# A minibinder on the strands and loops of a VOC family protein

The starting design was a helical minibinder of 64 residues, modelled against a VOC family protein from Sphingomonadaceae. Every structure and binding outcome described here was predicted by computation, and none was measured.

Target sequence: MRKLSWAMALAALCCTSPVVARGREPAPALRGQITFLYYKDLPAAARFYERLLGRAPDSTPDWVRLFPLTSTATIGLVNATGGALRPSGEKPVMVTMVVDGTGAIDRWYDRVRAQGIRIVEERKTTRIDARRSIHAFMFNDPEGYRIEILSWVRTPRG

Starting binder sequence: MDEREKRSMLSRLKGMASSMIIAIVRNVPPDSDKRQFGTAFLQERQANGETSDEDSALIDRFLR

Predicted starting complex, target first:
């Protein structure tokens, strides 16, 4: 009963946006997210993510690679040659991969280091508000896209 | 595209959901051979009755 009531209550709240609040209607539901990043050397980028994620990409035509990160989130790699978009030297994009707990952060940190990947921002905890902080570190992929591994943690009192 | 590339692409597209084919072909220019090939593949799926109503609606929106 409580599990069903919880799910229905959440759905009801999402669906009950006030009509009078013209600028704040709830968006239609989303089913997932795909971020496409463009690469000059797609094979090298694909090898990097295959090693990082410990899985092969989905089967696709050769100008694209798809790496599911979760059941609803995917990172796509696109060959910039002949692609619809052109990457620049500056990459004002950061991909944050959220993990559960500081133990998972430490395991990812060790994994990244063991693969010879340079850490760009060391593990640290950053306060977001009185209740929530993030514990995270960062590195770059082969073409300079920033990757963050992040866990939400409780803000220390004090 | 040459015939080897066409066969390779066809083999890969056959295993993909129509929504994912749409997603990847949007990453090549509209007038490219890859976009034309992927679009033709989707239209053939519709013509062969190999799409659900939902997939056909997605394809129709993409083709507009």
């Amino acid at each position: 009963m409580r599990k069903l009531s919880w799910a229905m209550a959440l759905a009801a709240l999402c669906c009950t946006s006030p009509v009078v609040a013209r600028g704040r209607e709830p968006a239609p539901a989303l089913r997932g997210q795909i971020t496409f990043l463009y690469y000059k050397d797609l094979p090298a980028a694909a090898r990097f993510y295959e090693r990082l994620l410990g899985r092969a990409p989905d089967s696709t035509p050769d100008w694209v690679r798809l790496f599911p990160l979760t059941s609803t989130a995917t990172i796509g790699l696109v060959n910039a040659t002949g692609g619809a978009l052109r990457p620049s030297g500056e990459k004002p994009v950061m991909v944050t991969m959220v993990v559960d707990g500081t133990g998972a952060i430490d395991r990812w940190y060790d994994r990244v280091r063991a693969q010879g990947i340079r850490i760009v921002e060391e593990r640290k905890t950053t306060r977001i508000d009185a209740r929530r902080s993030i514990h995270a570190f960062m590195f770059n992929d082969p073409e300079g896209y920033r990757i963050e591994i992040l866990s939400w943690v409780r803000t220390p009192r004090g | 595209m040459d015939e080897r590339e066409k066969r390779s692409m066809l083999s890969r597209l056959k295993g993909m959901a129509s929504s994912m084919i749409i997603a990847i072909v949007r990453n090549v220019p509209p007038d490219s051979d890859k976009r034309q090939f992927g679009t033709a593949f989707l239209q053939e799926r519709q013509a062969n009755g190999e799409t659900s109503d939902e997939d056909s609606a997605l394809i129709d929106r993409f083709l507009r």

Binder helix 2 lay across the target's strands. Its M20 met target I34, A23 met target F36, and I24 rested against target P61, V64 and L66. Binder N27 nestled among target F36, Y38 and V78, hydrogen bonding to Y38 and, backbone to backbone, to target A84.

Binder M9, R12 and L13 in helix 1, with M16 just beyond, followed the target loop from S59 to W63. Binder V28 and K34 also touched target W63, binder P29 lay against target G83 and A84, and binder E54 formed a salt bridge with target R31.

All substitutions were in the binder. Each mutant was built from and compared with the baseline, the best design up to that point.

## Helix 1 and the target loop around P61

The first mutant combined R12T, M16L, M20Y and K34M, and for predicted binding it was very harmful. It could not be placed reliably on the target, so its new contacts were unknown. The replaced side chains had reached target I34, S59, T60, P61 and W63, too broad a change to blame on one substitution.

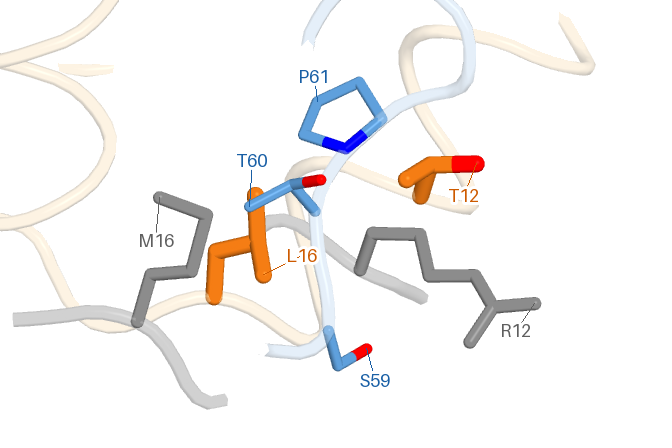
R12T and M16L beside target S59, T60 and P61, with old side chains in gray, new ones in orange and target residues in blue. These views use one predicted model apiece and draw its polar contacts as dashes; some don't hold up in repeat predictions, and the text doesn't count them.

With S8D, M9Q, R12K and R35F, the predicted interface was about as good as the baseline's. Binder Q9 traded contact with target W63 for hydrogen bonds to target D62, while K12 stayed against target T60 and P61 but lost the hydrogen bond to S59. Binder I24 gained contact and a backbone hydrogen bond with target W63, and binder positions 8 and 35 made no lasting contact. Gains and losses may have cancelled, and the starting design remained the baseline.

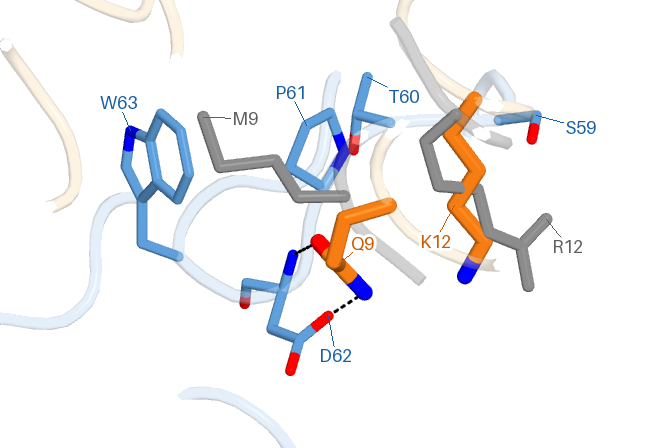
R12K and M9Q along the target loop from S59 to W63.

Together, M9E, R12A, L13Y and V28L enhanced predicted affinity. Binder E9 and Y13 lay against target P61, A12 against T60 and P61, and L28 against W63. The hydrogen bond to target S59 disappeared and binder position 9 left W63, but binder I24 and V25 now reached that tryptophan. Better burial of its large ring may explain the gain, although no substitution was isolated. All four were carried forward.

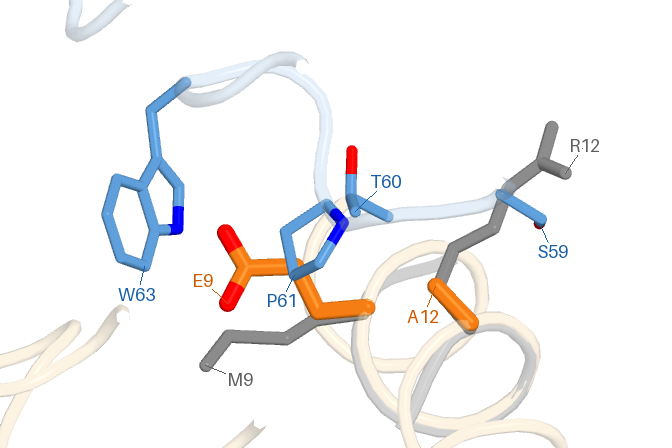
R12A and M9E with target S59, T60, P61 and W63.

## Helix 2 and its surroundings

Versus this baseline, the mutant with V25L and F37V was predicted to be the stronger binder. The contacts did not explain why: binder L25 only grazed target W63, which valine had rested against, and position 37 in helix 3 had no steady contact before or after. Leucine favors helices more than valine does, so the benefit may have arisen within the binder. Both substitutions joined the baseline.

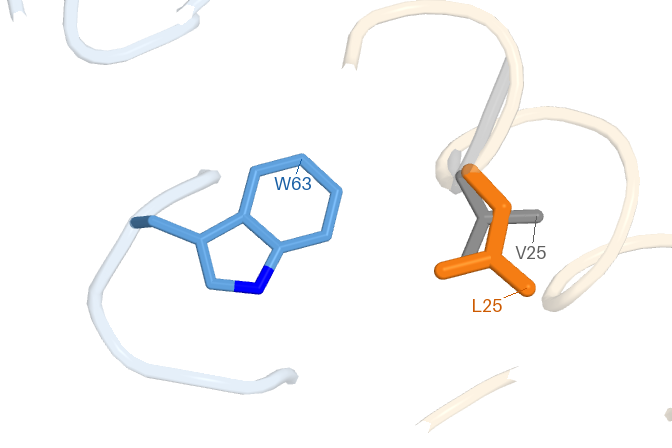
V25L beside target W63.

M16F, N27L, L28K and P29G, when placed in the baseline, shifted predicted binding very unfavorably. Binder L27 kept its backbone hydrogen bonds but lost the side-chain bond and packing with target Y38. Binder F16 spread over target S59 to P61, while A12 left that loop and E9 moved from target P61 to hydrogen bond with W63, near the like-charged D62. New hydrogen bonds from binder K28 to target N79 and T81, and from binder G29 to target G82, apparently did not compensate.

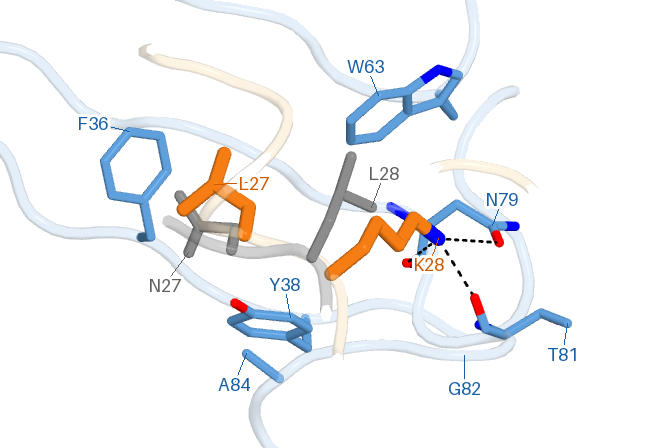
N27L and L28K with target F36, Y38, W63, N79, T81, G82 and A84.

All told, the mutant with I24A and K34R was expected to bind about the same, and it was not kept. In the baseline, binder I24 touched target F36, W63, V64 and L66, whereas alanine reached only W63 and V64. Binder R34 stayed on target W63. Neighbors may have made up the difference, since binder A23 settled against target F36, and binder L25 and Y13 engaged W63 by packing and hydrogen bonding, respectively.

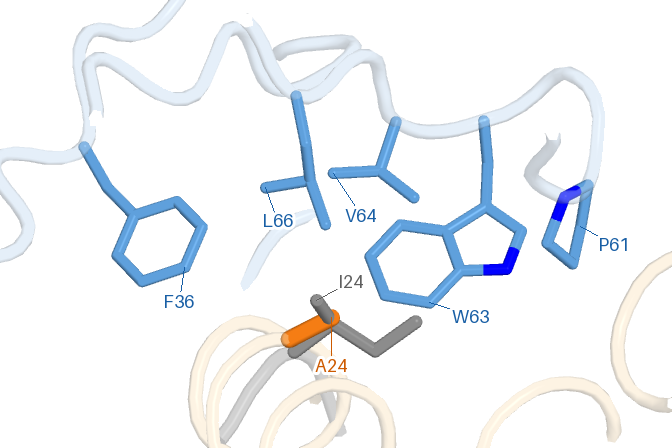
I24A among target F36, P61, W63, V64 and L66.

## The ends of the binder

For predicted binding, the pair R7Q and R64S was essentially inconsequential. Neither position made steady contact with the target before or after, which probably explains why removing these positive charges mattered so little. The baseline stayed as it was.

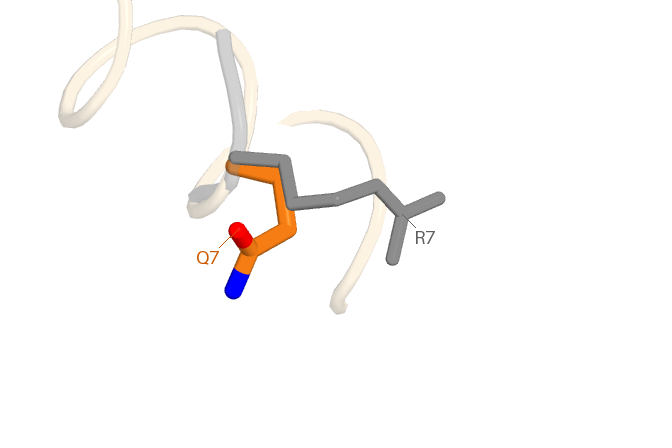
R7Q, with no target residue near enough to draw.

## Around target W63

With M16F, I24V, L25V and K34R, the predicted interface was far worse than the baseline's. Binder F16 extended beyond target T60 to D58, S59 and L66, while binder V24 lost target F36. Binder V25 still skimmed target W63, and R34 still leaned on it. Since a smaller residue at 24 had been tolerated alongside K34R, the likelier causes were the rigid ring at 16 and the reversal of V25L.

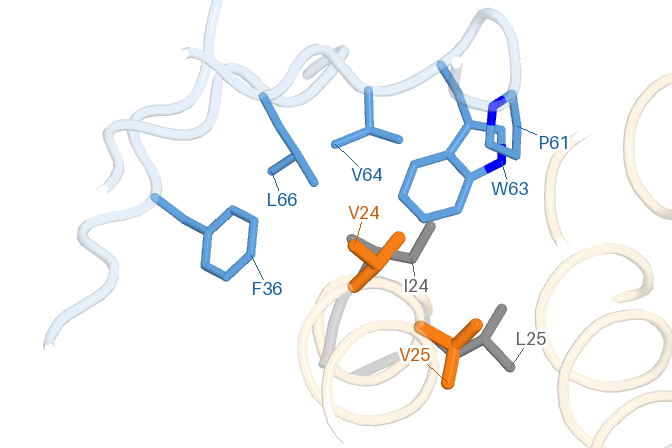
I24V and L25V facing target F36, P61, W63, V64 and L66.

The combination of E9R, A12T, L25H and R26M greatly reduced predicted affinity. Binder R9 formed a salt bridge with target D62, but binder E5 also came close to that acid, and positions 9 and 12 both lost target P61. Binder H25 pressed against target W63, while M26, like the arginine before it, only brushed target A84. An exposed salt bridge may have been a poor exchange for covering the proline ring, though the histidine could also have contributed.

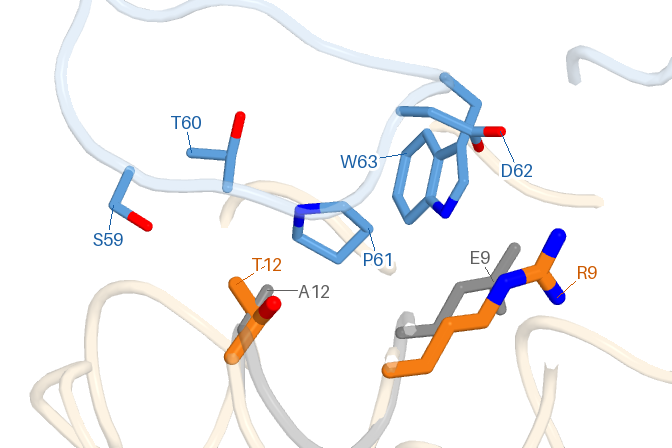
A12T and E9R along the target loop from S59 to W63.

Versus the baseline, the mutant with K34R and R35F was modelled as a roughly equal binder, and it was not adopted. Binder R34 lay against target W63 as lysine had, and position 35 still had no stable contact. Lysine and arginine both offer a long, positively charged side chain, which plausibly suited the aromatic ring in either form.

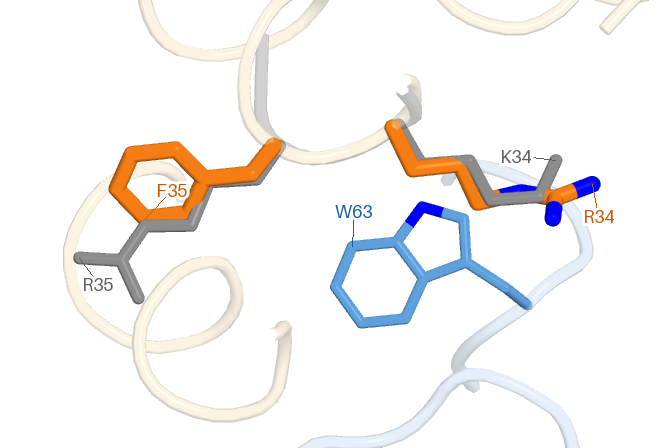
K34R and R35F with target W63.

## The target strands and the residues facing them

A12K, I24V, L25V and N27Q, placed in the baseline, shifted predicted binding unfavorably. Binder Q27 preserved the hydrogen bonds to target Y38 and A84 but no longer packed against Y38. Binder V24 lost target F36, V25 drifted off W63, and M20 lost the contact it had in the baseline with target L66. Binder K12 kept the contacts of alanine, and A23 gained target F36. Looser packing, despite intact hydrogen bonds, was a plausible cause.

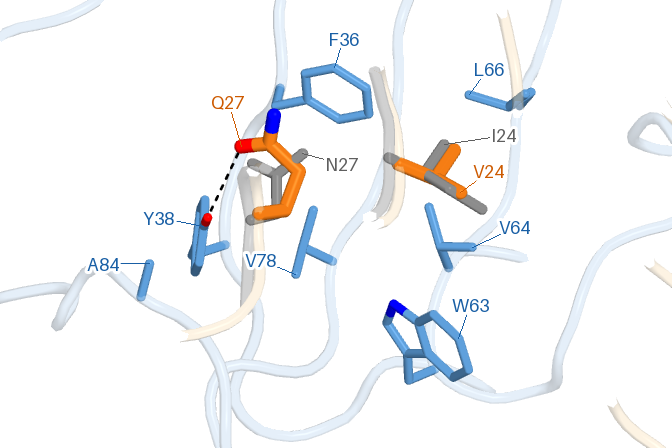
N27Q and I24V with target F36, Y38, W63, V64, L66, V78 and A84.

All told, the mutant with E9L, M20F, L25V and L28Q was predicted to bind far more weakly. No trustworthy arrangement of the complex emerged. Binder M20 had fitted against target I34 and L66, and L28 against target W63. As with M20Y, an aromatic ring may have fitted poorly where flexible methionine had lain, but neither ring was tested alone.

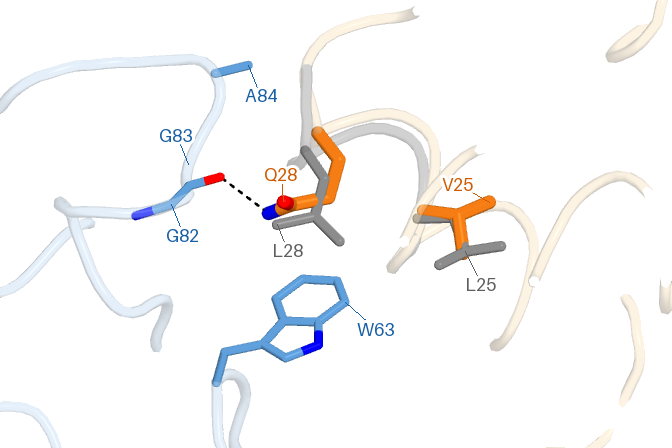
L28Q and L25V near target W63, G82, G83 and A84.

For predicted binding, the set E9D, Y13F, N27D and K34Q was very harmful. The binder's position became uncertain, leaving only the old contacts as clues. Aspartate at 27 would put a negative charge beside target F36 and V78 and remove the amide's hydrogen bond donor. That seemed costly, although the other substitutions also altered partners of target P61 and W63.

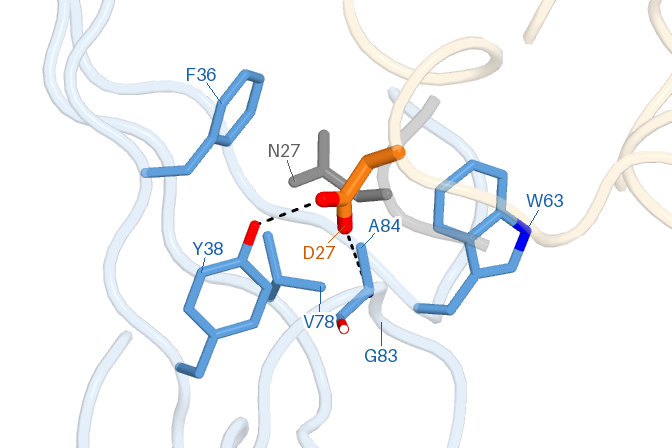
N27D with target F36, Y38, W63, V78, G83 and A84.

With Y13L, A23P, I24D and L25Q, the computed interface was far worse than the baseline's. Again the binder found no dependable placement. Proline at 23 could have disrupted helix 2, and aspartate at 24 would have faced the nonpolar patch of target F36, W63, V64 and L66, where a charge would be expensive to bury.

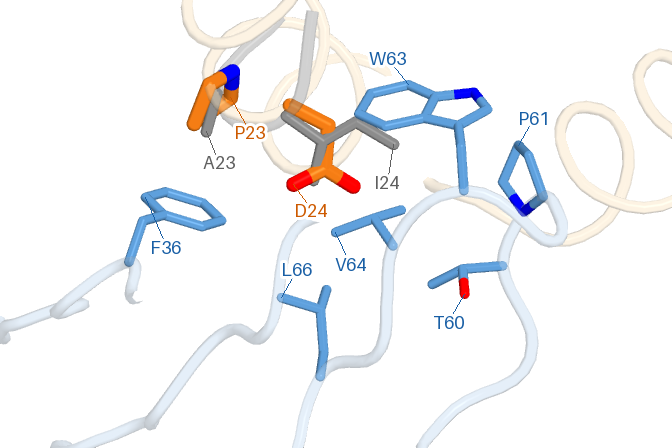
I24D and A23P, with the mutant laid onto the earlier design's pose, beside target F36, T60, P61, W63, V64 and L66.

## The loop after helix 2 and its neighbors

The L25H and P29W substitutions sharply reduced predicted affinity. Binder W29 retained target G83 and A84 and added contact with G82 and hydrogen bonds to the backbone of both glycines. Binder H25 settled against target W63, to which binder Y13 gained a hydrogen bond. These added contacts did not account for the loss. Possibly proline had usefully stiffened the loop, or histidine was a poor replacement for leucine.

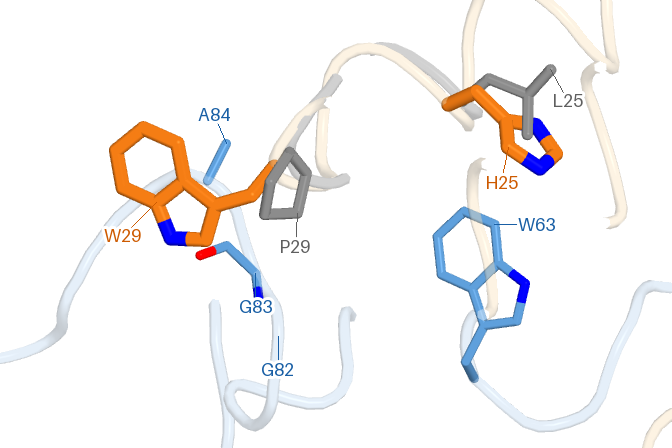
P29W and L25H beside target W63, G82, G83 and A84.

Versus the baseline, the mutant with E9V and L28A was predicted to be much the weaker binder. Binder V9 still touched target P61, and A28 still touched W63. Elsewhere, binder I24 lost target F36 and L66, while P29 gained target G82. The smaller side chain at 28 may have let helix 2 shift on the strands, though an effect of E9V could not be excluded.

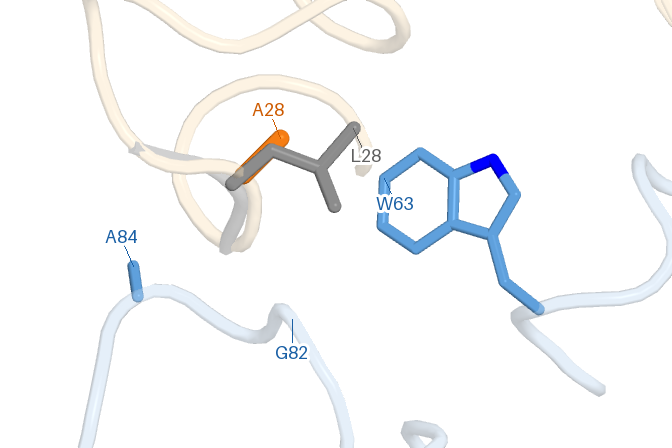
L28A with target W63, G82 and A84.

E9A, Y13E, I24M and K34R, placed in the baseline, shifted predicted binding very unfavorably. The complex was too uncertain for its contacts to be read. K34R had been tolerated before, so suspicion fell on the others, particularly the exchange of an aromatic ring for a charge beside target P61.

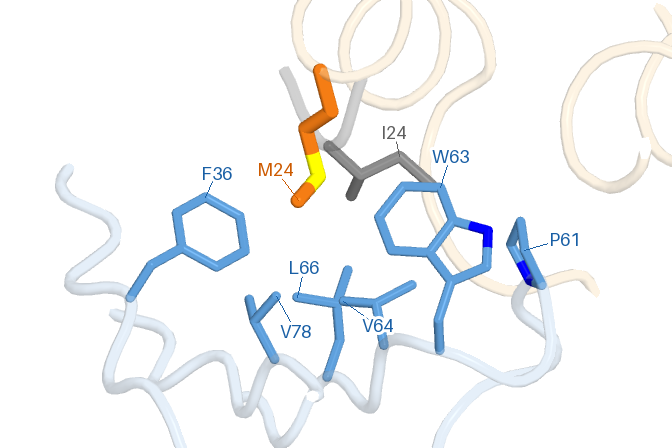
I24M among target F36, P61, W63, V64, L66 and V78.

## The whole interface

The best design carried M9E, R12A, L13Y, V25L, V28L and F37V. It was predicted to bind far better than the starting design, and its interface was modelled with confidence.

Final binder sequence: MDEREKRSELSAYKGMASSMIIAILRNLPPDSDKRQVGTAFLQERQANGETSDEDSALIDRFLR

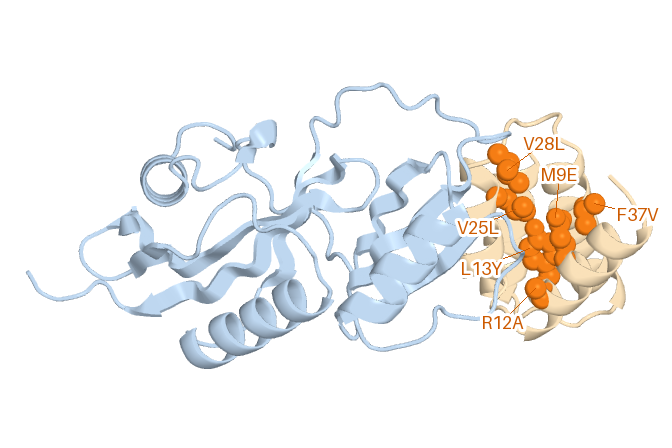
The final complex, with the target in pale blue, the binder in pale orange and side chains that differ from the start as orange spheres.

The predictions favored a largely nonpolar face on helix 2 with a well-fitted polar residue. Binder M20 covered target I34 and L66, I24 covered target F36, W63, V64 and L66, and the short amide of N27 both packed against and hydrogen bonded to target Y38. Around this core, they favored binder E9, a small A12 and an aromatic Y13 against target P61, a flexible M16 on target T60, and P29 against target G83 and A84. Target W63 was best served by leucine at binder 28 and lysine or arginine at 34, with leucine nearby at 25.

The predictions disfavored mutants with aromatic rings at binder 16 or 20, proline at 23, aspartate at 24, histidine at 25, or replacements for N27, L28 or P29. These substitutions always came with others, so each warning remained an inference. Across the series, added hydrogen bonds or a new salt bridge never sufficed to improve predicted binding, and preserving the fit around target Y38, P61 and W63 appeared to matter more.